# Designing a minibinder against the sigma factor SigS

The target is the RNA polymerase sigma factor SigS from the PVC group of bacteria, or possibly one domain of it. The site is mostly helical and includes both charged and hydrophobic stretches. An 89-residue minibinder meets it mainly through its own third helix.

Target sequence: MNNFKYFFHNDRSSNSLGGSEEMNQALVDQLICCVHPAMRYIHFMCNDNNTQPTFSTRKTLIERVKDQYNEAAWEEFAGIYSRYIYAVIRNMNISQQDTEEIHQKVIIKLWEKLPGMKTDEIRRFRSYLAMLTKNEVKQFIRSRSRRQDIEKKAAGDASLSYLQSIRLPDIDTIAEKEWQIHLTHLAMKKIEPCFSKKTMEVFRLSLEGVAREEIARRTGIGLNSINTLKARVKSRFFAEIQQLREDLL

Starting binder: SLKEKYLERIREIERAGEEDLRKNGFSKENVKKVDKEFKKDKRELLKDMKKDGLSKEEAKELMIEFMEVQFAIMFKFWLERIMTMLKKI

Here is the predicted structure of the unmutated complex.
């Protein structure tokens, strides 16, 4: 089962306009999704066999993938963007099966277009990517709806109405939220090997609101060390988010 | 030119969003308000560009620029919220 949409679909953030505790819970839920063990299985589309994450700027990376024979650059590109594209499509209320088909079409189209991308398109790549993804979803829906209308007339069957009932949400909002989640995932992926599994568990339990005493009991870590370990992970995570912002935005 | 008129309008929206963050901060309520204002700005830009007769290609390029502004400002709001949350845990 793919938990991807379930973990990224946080309805509590839309219901919380109150004080800092409710704002913190929505953001904590977002971070918990990023450290959940099931999230590792989503990386299969990002080619996790590359063990050297790079901090190439968006401009530098895209210039390198213009050479379609540069397999290392393409693998780095896919590691950064392929999962994001999938998440955007999935959150547009598209079924998982159709999402996989559209995602493949987006990836192929990107591979075909990257060599000819102009400097201005590279500078605005995230927005270009969101627009391309939106257009592919719209095209998919229109094409399937036309085929279904023809088949319904010939067969008298209304069974394919799901595509006609899809209401596309605001893709700009989805694209921004999914990018935020994606950066969080990249940052956590980068810092996770820098800390022991127990240290990362301390951080995850702290995000879940577990009391310091209970965290010490569950992890076996001394109570006096809990705040220090949390601080180290928080500091490194923030630094990594800032670096990724500068490298990828 | 007509394209430059719309680029300047997008820059004004950018400056207004940055000033809003500086003055009013990054509460969840203000983030929602600013997000609604961007949606209104997008609708008005599209309507005005169609009325002015911009080509499809020009309108697409301008909307990509608007999306960059929207994404940059909403990211600044998100980053401030994450920083505040991390300080509390």
């Amino acid at each position: 089962m793919n938990n991807f949409k379930y973990f990224f679909h946080n309805d509590r953030s839309s219901n919380s306009l109150g004080g800092s505790e409710e704002m913190n819970q929505a953001l904590v839920d977002q971070l918990i999704c990023c450290v959940h063990p099931a999230m590792r299985y989503i990386h299969f589309m990002c080619n996790d066999n590359n063990t050297q994450p790079t901090f190439s700027t968006r401009k530098t990376l895209i210039e390198r993938v213009k050479d379609q024979y540069n397999e290392a650059a393409w693998e780095e590109f896919a590691g950064i963007y392929s999962r994001y594209i999938y998440a955007v499509i999935r959150n547009m209320n598209i079924s998982q099966q159709d999402t996989e088909e559209i995602h493949q079409k987006v990836i192929i189209k990107l591979w075909e277009k990257l060599p000819g991308m102009k400097t201005d398109e590279i500078r605005r790549f995230r927005s270009y990517l969101a627009m391309l993804t939106k257009n592919e979803v719209k095209q998919f829906i229109r094409s399937r709806s036309r085929r279904q209308d023809i088949e319904k007339k010939a067969a008298g069957d209304a069974s394919l109405s799901y595509l006609q009932s899809i209401r596309l949400p605001d893709i700009d909002t989805i694209a921004e939220k999914e990018w935020q989640i994606h950066l969080t995932h990249l940052a956590m992926k980068k810092i996770e090997p820098c800390f022991s599994k127990k240290t990362m568990e301390v951080f995850r339990l702290s995000l879940e609101g577990v009391a310091r005493e209970e965290i010490a009991r569950r992890t076996g870590i001394g109570l006096n060390s809990i705040n220090t370990l949390k601080a180290r992970v928080k500091s490194r995570f923030f630094a990594e988010i800032q670096q990724l912002r500068e490298d990828l935005l | 030119s007509l394209k430059e008129k719309y680029l300047e309008r997008i820059r004004e929206i950018e400056r207004a969003g940055e000033e809003d963050l500086r003055k009013n901060g990054f509460s969840k309520e203000n983030v929602k308000k600013v997000d609604k204002e961007f949606k209104k700005d997008k609708r008005e830009l599209l309507k005005d560009m169609k009325k002015d007769g911009l080509s499809k290609e020009e309108a697409k390029e301008l909307m990509i620029e608007f999306m960059e502004v929207q994404f940059a400002i909403m990211f600044k709001f998100w980053l401030e919220r994450i920083m505040t949350m991390l300080k509390k845990i």

Every complex here is a computed model, and every binding outcome is a prediction rather than a measurement. Each candidate makes one replacement in the binder and is compared with the reference, the best design so far.

## Along the binder's third helix

Q: Is tyrosine in place of Gln70 worth pursuing?

A: Yes, it is predicted to bind far better, and it becomes the reference. Glutamine only grazes target Asp172, whereas tyrosine packs against Asp172 and Thr173 and hydrogen-bonds to the latter. A ring with a polar tip seems to suit this surface. Binder Lys39 also gains a hydrogen bond to Thr173, and binder Lys76 no longer sits near the like charge of target Arg245.

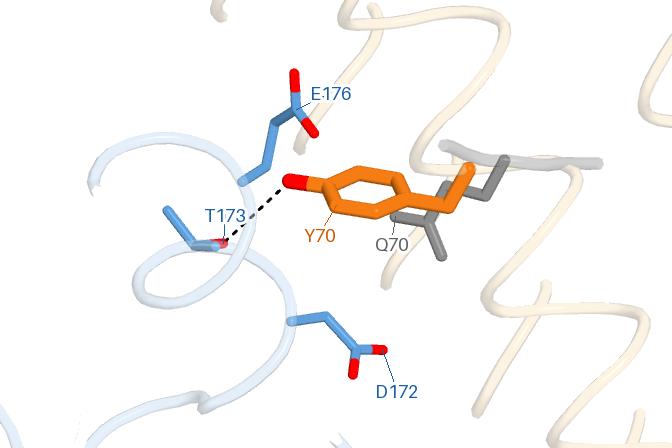
Tyrosine in place of Gln70 beside Asp172, Thr173 and Glu176, with the old side chain gray, the new one orange and target residues blue. Only one of the repeated predictions is pictured each time, with dashes for its possible hydrogen bonds; the discussion ignores those that don't recur across predictions.

Q: Is isoleucine in place of Phe71 likely to gain or lose affinity?

A: It is likely to lose a great deal. Phenylalanine lies against target Arg126, Ser127, Asp172, Ala175 and Glu176, while the candidate has no reliable modelled pose. A smaller, branched side chain probably cannot span that surface.

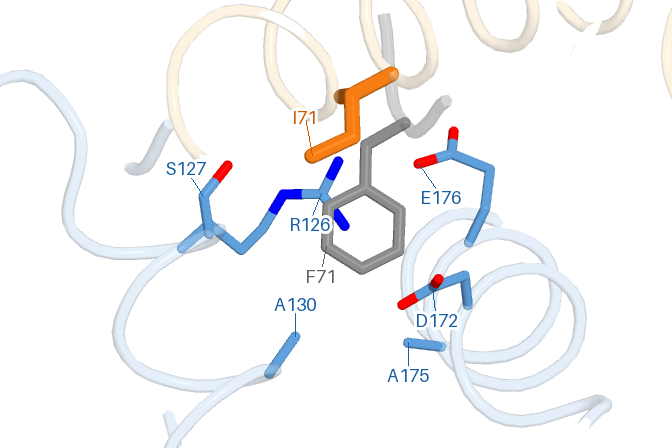
Isoleucine in place of Phe71, with target Arg126, Ser127, Asp172 and Glu176.

Q: Suppose isoleucine stands in place of Lys60. What happens to binding?

A: It probably weakens sharply. Lysine only brushes target Met131, yet the candidate cannot be placed with confidence. So slight a contact does not explain the loss.

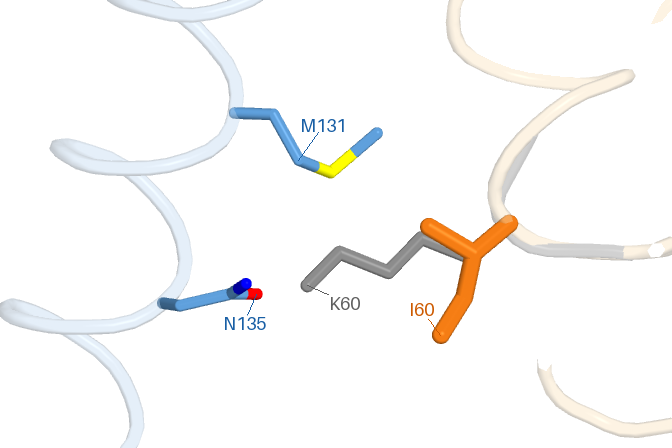
Isoleucine in place of Lys60, overlaid on the earlier pose near target Met131 and Asn135.

Q: Does leucine in place of Lys88 make a better binder than the reference?

A: No, it is predicted to be much poorer. Lysine, near the helix's end, hardly reaches target Asn24, and leucine leaves the pose uncertain. The contacts offer no clear cause.

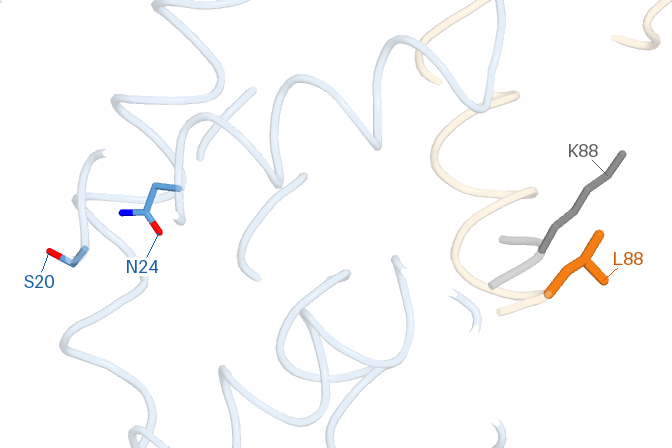
Leucine in place of Lys88, near target Ser20 and Asn24.

Q: Does methionine in place of Glu68 help or hurt?

A: It hurts predicted binding badly. Glutamate packs against target Arg124 and Ser127 and hydrogen-bonds to Ser127, including a backbone bond. The candidate finds no dependable pose, plausibly because methionine cannot stand in for the carboxylate in these polar interactions.

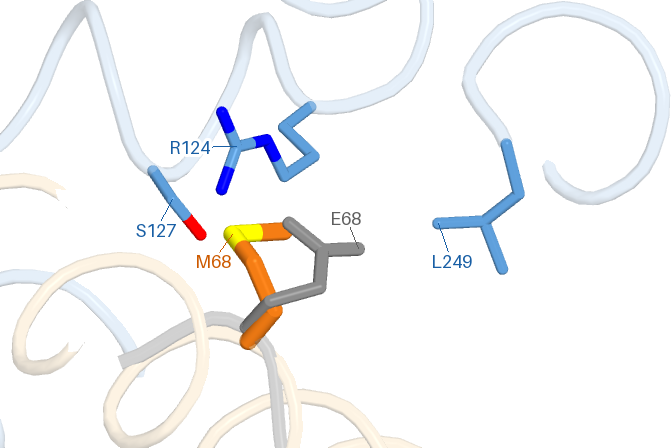
Methionine in place of Glu68, overlaid on the earlier pose beside target Arg124 and Ser127.

Q: Does aspartate in place of Lys76 reduce affinity?

A: Yes, predicted affinity falls steeply. Lysine has no lasting target contact in the reference, and aspartate yields no trustworthy pose. An acid might seem suited to nearby target Arg245, but no benefit appears.

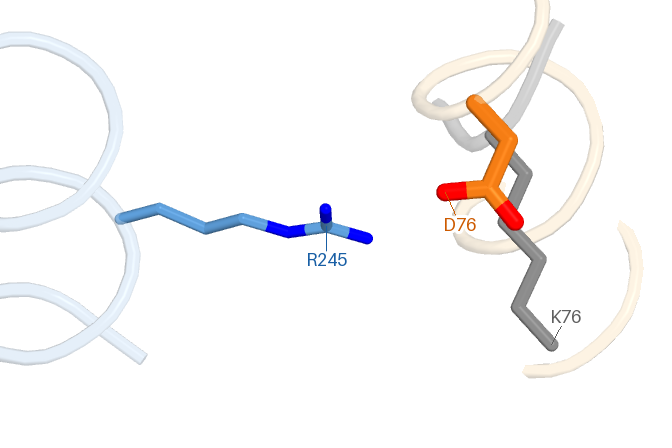
Aspartate in place of Lys76, near target Arg245.

Q: Is valine in place of Lys76 worth pursuing?

A: No, it is expected to bind far worse, although it brushes target Arg245 and binder Leu86 gains packing on target Phe238. Both aspartate and valine favor helices less than lysine does, so the cost may lie within the binder.

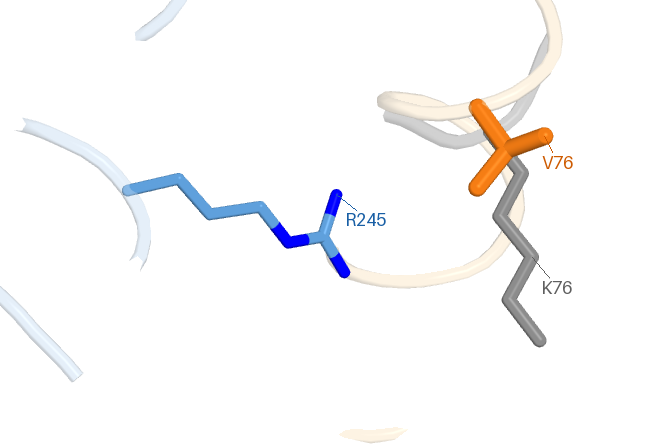
Valine in place of Lys76, near target Arg245.

Q: Would leucine in place of Phe71 gain or lose affinity?

A: It would likely lose heavily. As with isoleucine, no convincing pose emerges to replace the ring's contacts around target Ser127 and Glu176. Hydrophobicity alone seems insufficient here, and the broad, flat ring probably matters.

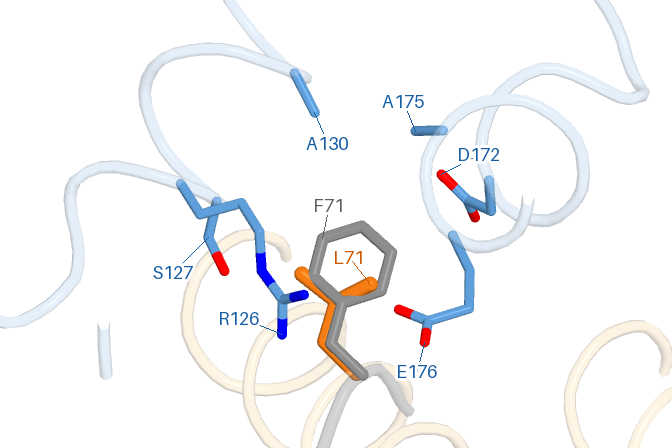
Leucine in place of Phe71, with target Arg126, Ser127, Asp172 and Glu176.

## The acidic patch and outlying positions

Q: What happens with arginine in place of Lys39?

A: Binding likely improves, and this candidate becomes the reference. On the second helix, arginine keeps lysine's packing against target Asp170 but loses the hydrogen bond to Thr173. Binder Lys42 gains packing on target Asp172. The positive charge still suits this acidic patch, and the benefit may come indirectly through Lys42.

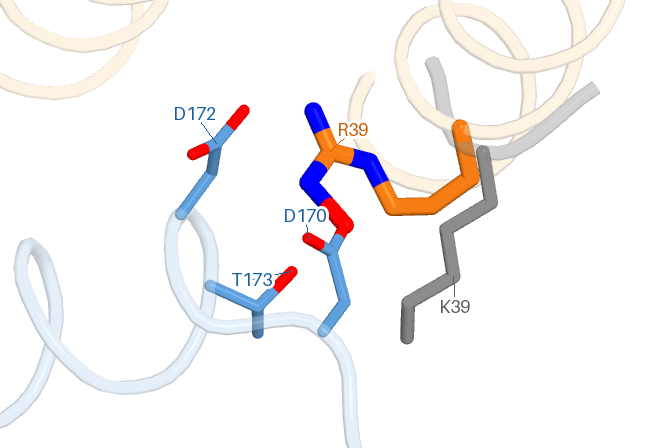
Arginine in place of Lys39, beside target Asp170, Asp172 and Thr173.

Q: Is the binder better with methionine in place of Glu80?

A: No, it is modelled as far poorer. Neither side chain at this third-helix position holds a target contact. Binder Lys42 loses its packing on target Asp172, but that hardly explains so large a drop.

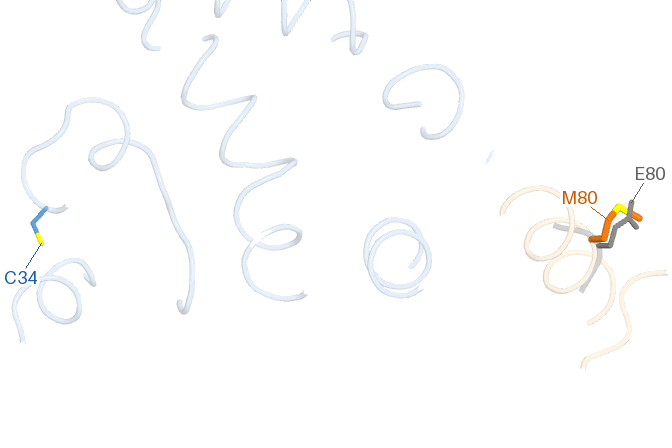
Methionine in place of Glu80, with target Cys34.

Q: Does phenylalanine in place of Met67 help or hurt?

A: It is predicted to hurt greatly. Methionine, on the third helix, fits against target Ala130 and Asp172. The ring keeps Asp172 but trades Ala130 for Ser127 and Met131, and the pose shifts. Binder Arg39 and Lys42 lose their packing and salt bridge, respectively, with target Asp170, and binder Tyr70 stops packing on target Thr173. The rigid bulk probably displaces these neighbors.

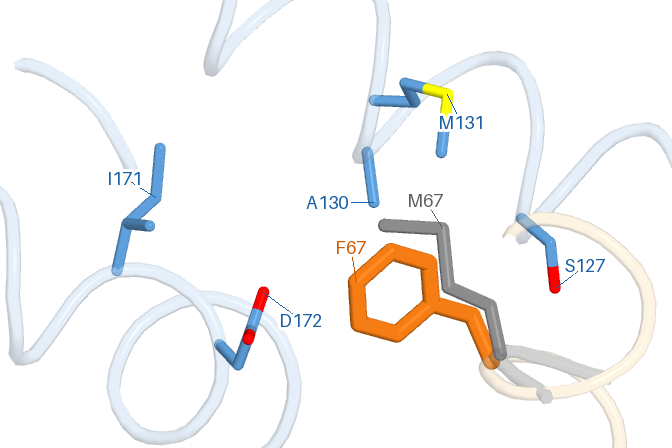
Phenylalanine in place of Met67, among target Ser127, Ala130, Met131 and Asp172.

Q: Does threonine in place of Phe26 lower affinity?

A: Yes, computed affinity decreases. Neither residue at this loop position steadily touches the target, though binder Lys42 loses its packing on target Asp172. The ring may support the binder's own fold, but the contacts do not settle this.

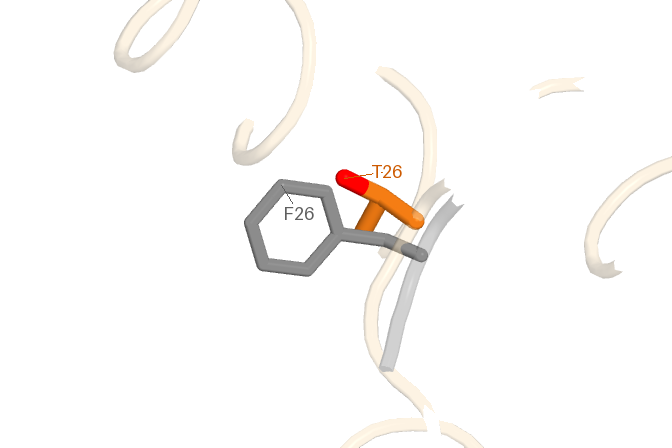
Threonine in place of Phe26, with no target residue close enough to show.

## The hydrophobic patch

Q: Is threonine in place of Ile82 worth pursuing?

A: No, predicted binding is much worse. Isoleucine, toward the end of the third helix, packs on target Leu31, while threonine meets Leu27 instead. Binder Lys42, Trp78 and Met85 lose their packing on target Asp172, Leu183 and Leu207, respectively. A small polar side chain probably fits these oily surroundings poorly.

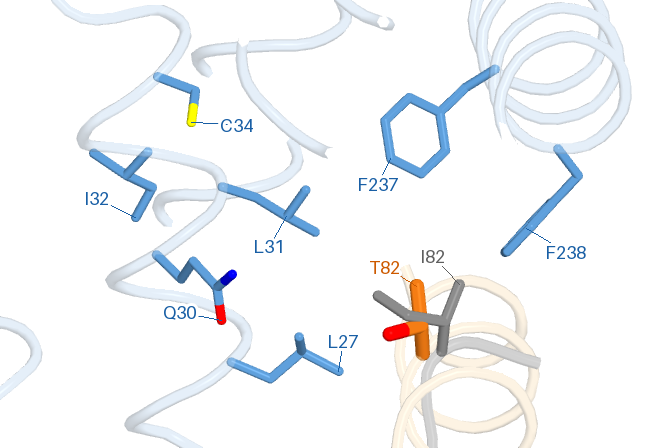
Threonine in place of Ile82, near target Leu27, Leu31 and Phe237.

Q: Is serine in place of Met85 likely to gain or lose affinity?

A: It is likely to lose affinity. Methionine packs on target Leu207, whereas serine only skims Met23, Asn24 and Leu27. The pose moves, and binder Trp78 loses target Leu183. Serine seems too short and polar to fill the space.

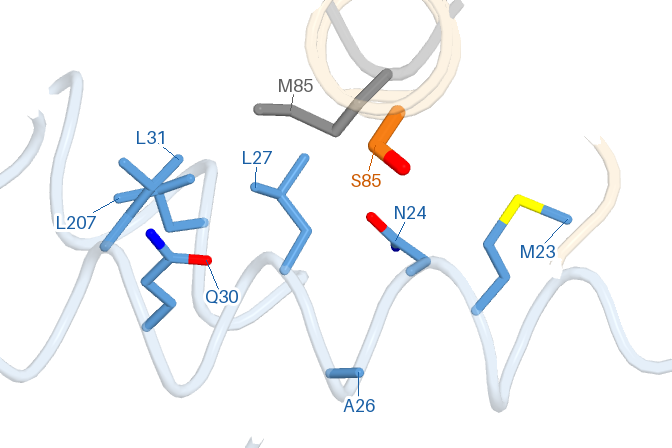
Serine in place of Met85, with target Met23, Asn24, Leu27 and Leu207.

Q: Suppose leucine stands in place of Ile82. How does binding respond?

A: It likely improves, making this candidate the reference. The pose shifts, and leucine packs on target Phe237 and Ile241 rather than Leu31. Binder Trp78 and Leu86 give up packing on target Leu183 and Lys234, respectively. Unlike isoleucine and threonine, leucine branches away from the backbone, which may suit both the helix and this patch.

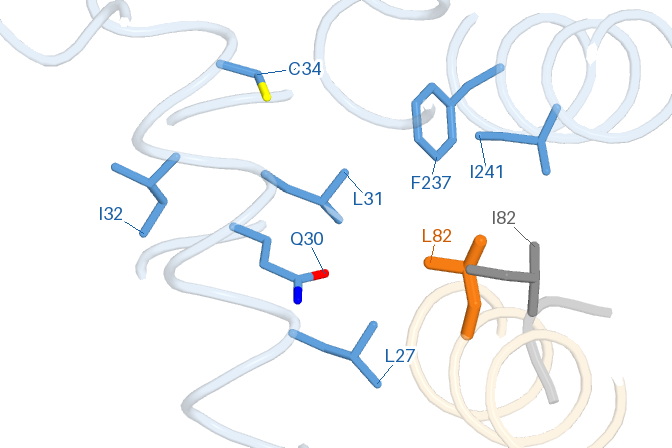
Leucine in place of Ile82, near target Leu31, Phe237 and Ile241.

## The first and third helices

Q: Does serine in place of the binder's Asn24 make a better binder?

A: No, the two are predicted to be on par, and the reference stays. Neither small polar residue at this first-helix position keeps a target contact. Binder Ile64 loses packing on target Tyr128 at no evident cost.

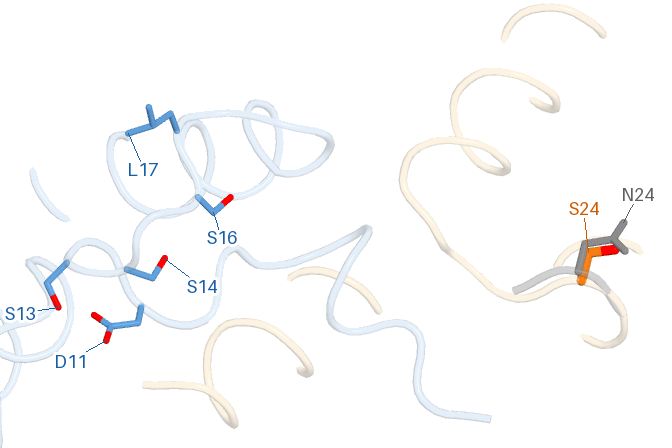
Serine in place of binder Asn24, with target Asp11, Ser13, Ser14, Ser16 and Leu17.

Q: Does asparagine in place of Met67 help or hurt?

A: It hurts considerably in the prediction. Methionine's packing on target Ala130 and Asp172 gives way to glancing contact with Ser127 and Asp172. Binder Lys60 gains target Met131, Met85 trades target Leu207 for target Asn24, and Ile89 loses target Phe203. With phenylalanine also faring poorly, this position appears to prefer a long, flexible, nonpolar side chain.

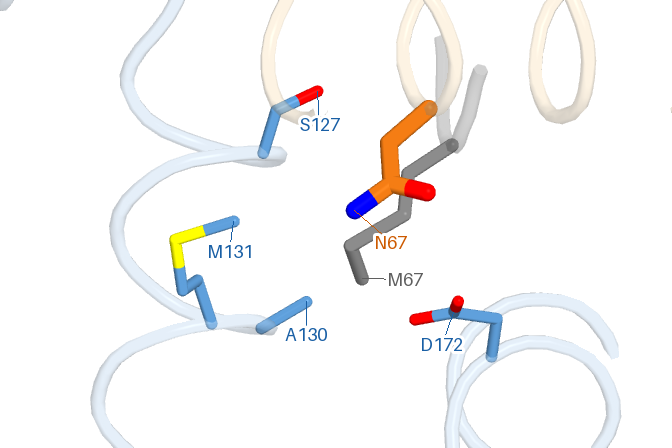
Asparagine in place of Met67, among target Ser127, Ala130, Met131 and Asp172.

## What the target wants

The best design carries arginine in place of Lys39, tyrosine in place of Gln70 and leucine in place of Ile82. It is predicted to bind far better than the start, with a confidently modelled interface.

Final binder: SLKEKYLERIREIERAGEEDLRKNGFSKENVKKVDKEFRKDKRELLKDMKKDGLSKEEAKELMIEFMEVYFAIMFKFWLERLMTMLKKI

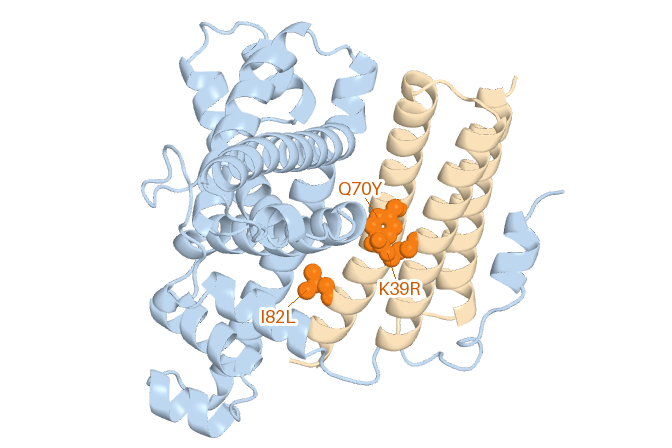
The final complex, with the target pale blue, the binder pale orange and the side chains that differ from the start as orange spheres.

Around target Ser127 and Asp172, the predictions favor a binder with flexible Met67, hydrogen-bonding Glu68, and aromatic Tyr70 and Phe71. Near the acidic patch they favor positive charge: Lys42 forms salt bridges with target Asp170 and Asp172, and arginine is preferred at 39, although it holds no steady contact in the final model.

On the hydrophobic patch they favor Leu82 against target Phe237 and Ile241, and Met85 against target Val28, Leu31 and Leu207. Binder Phe75, Trp78, Leu86 and Ile89 also pack against the target, though none is tested by replacement.

The predictions disfavor aliphatic substitutes for Phe71, a bulky ring or short polar group at 67, loss of the acid at 68, and small polar residues at 82 and 85. They also favor keeping binder Phe26, Lys60, Lys76, Glu80 and Lys88, where having little target contact does not make a residue safe to replace.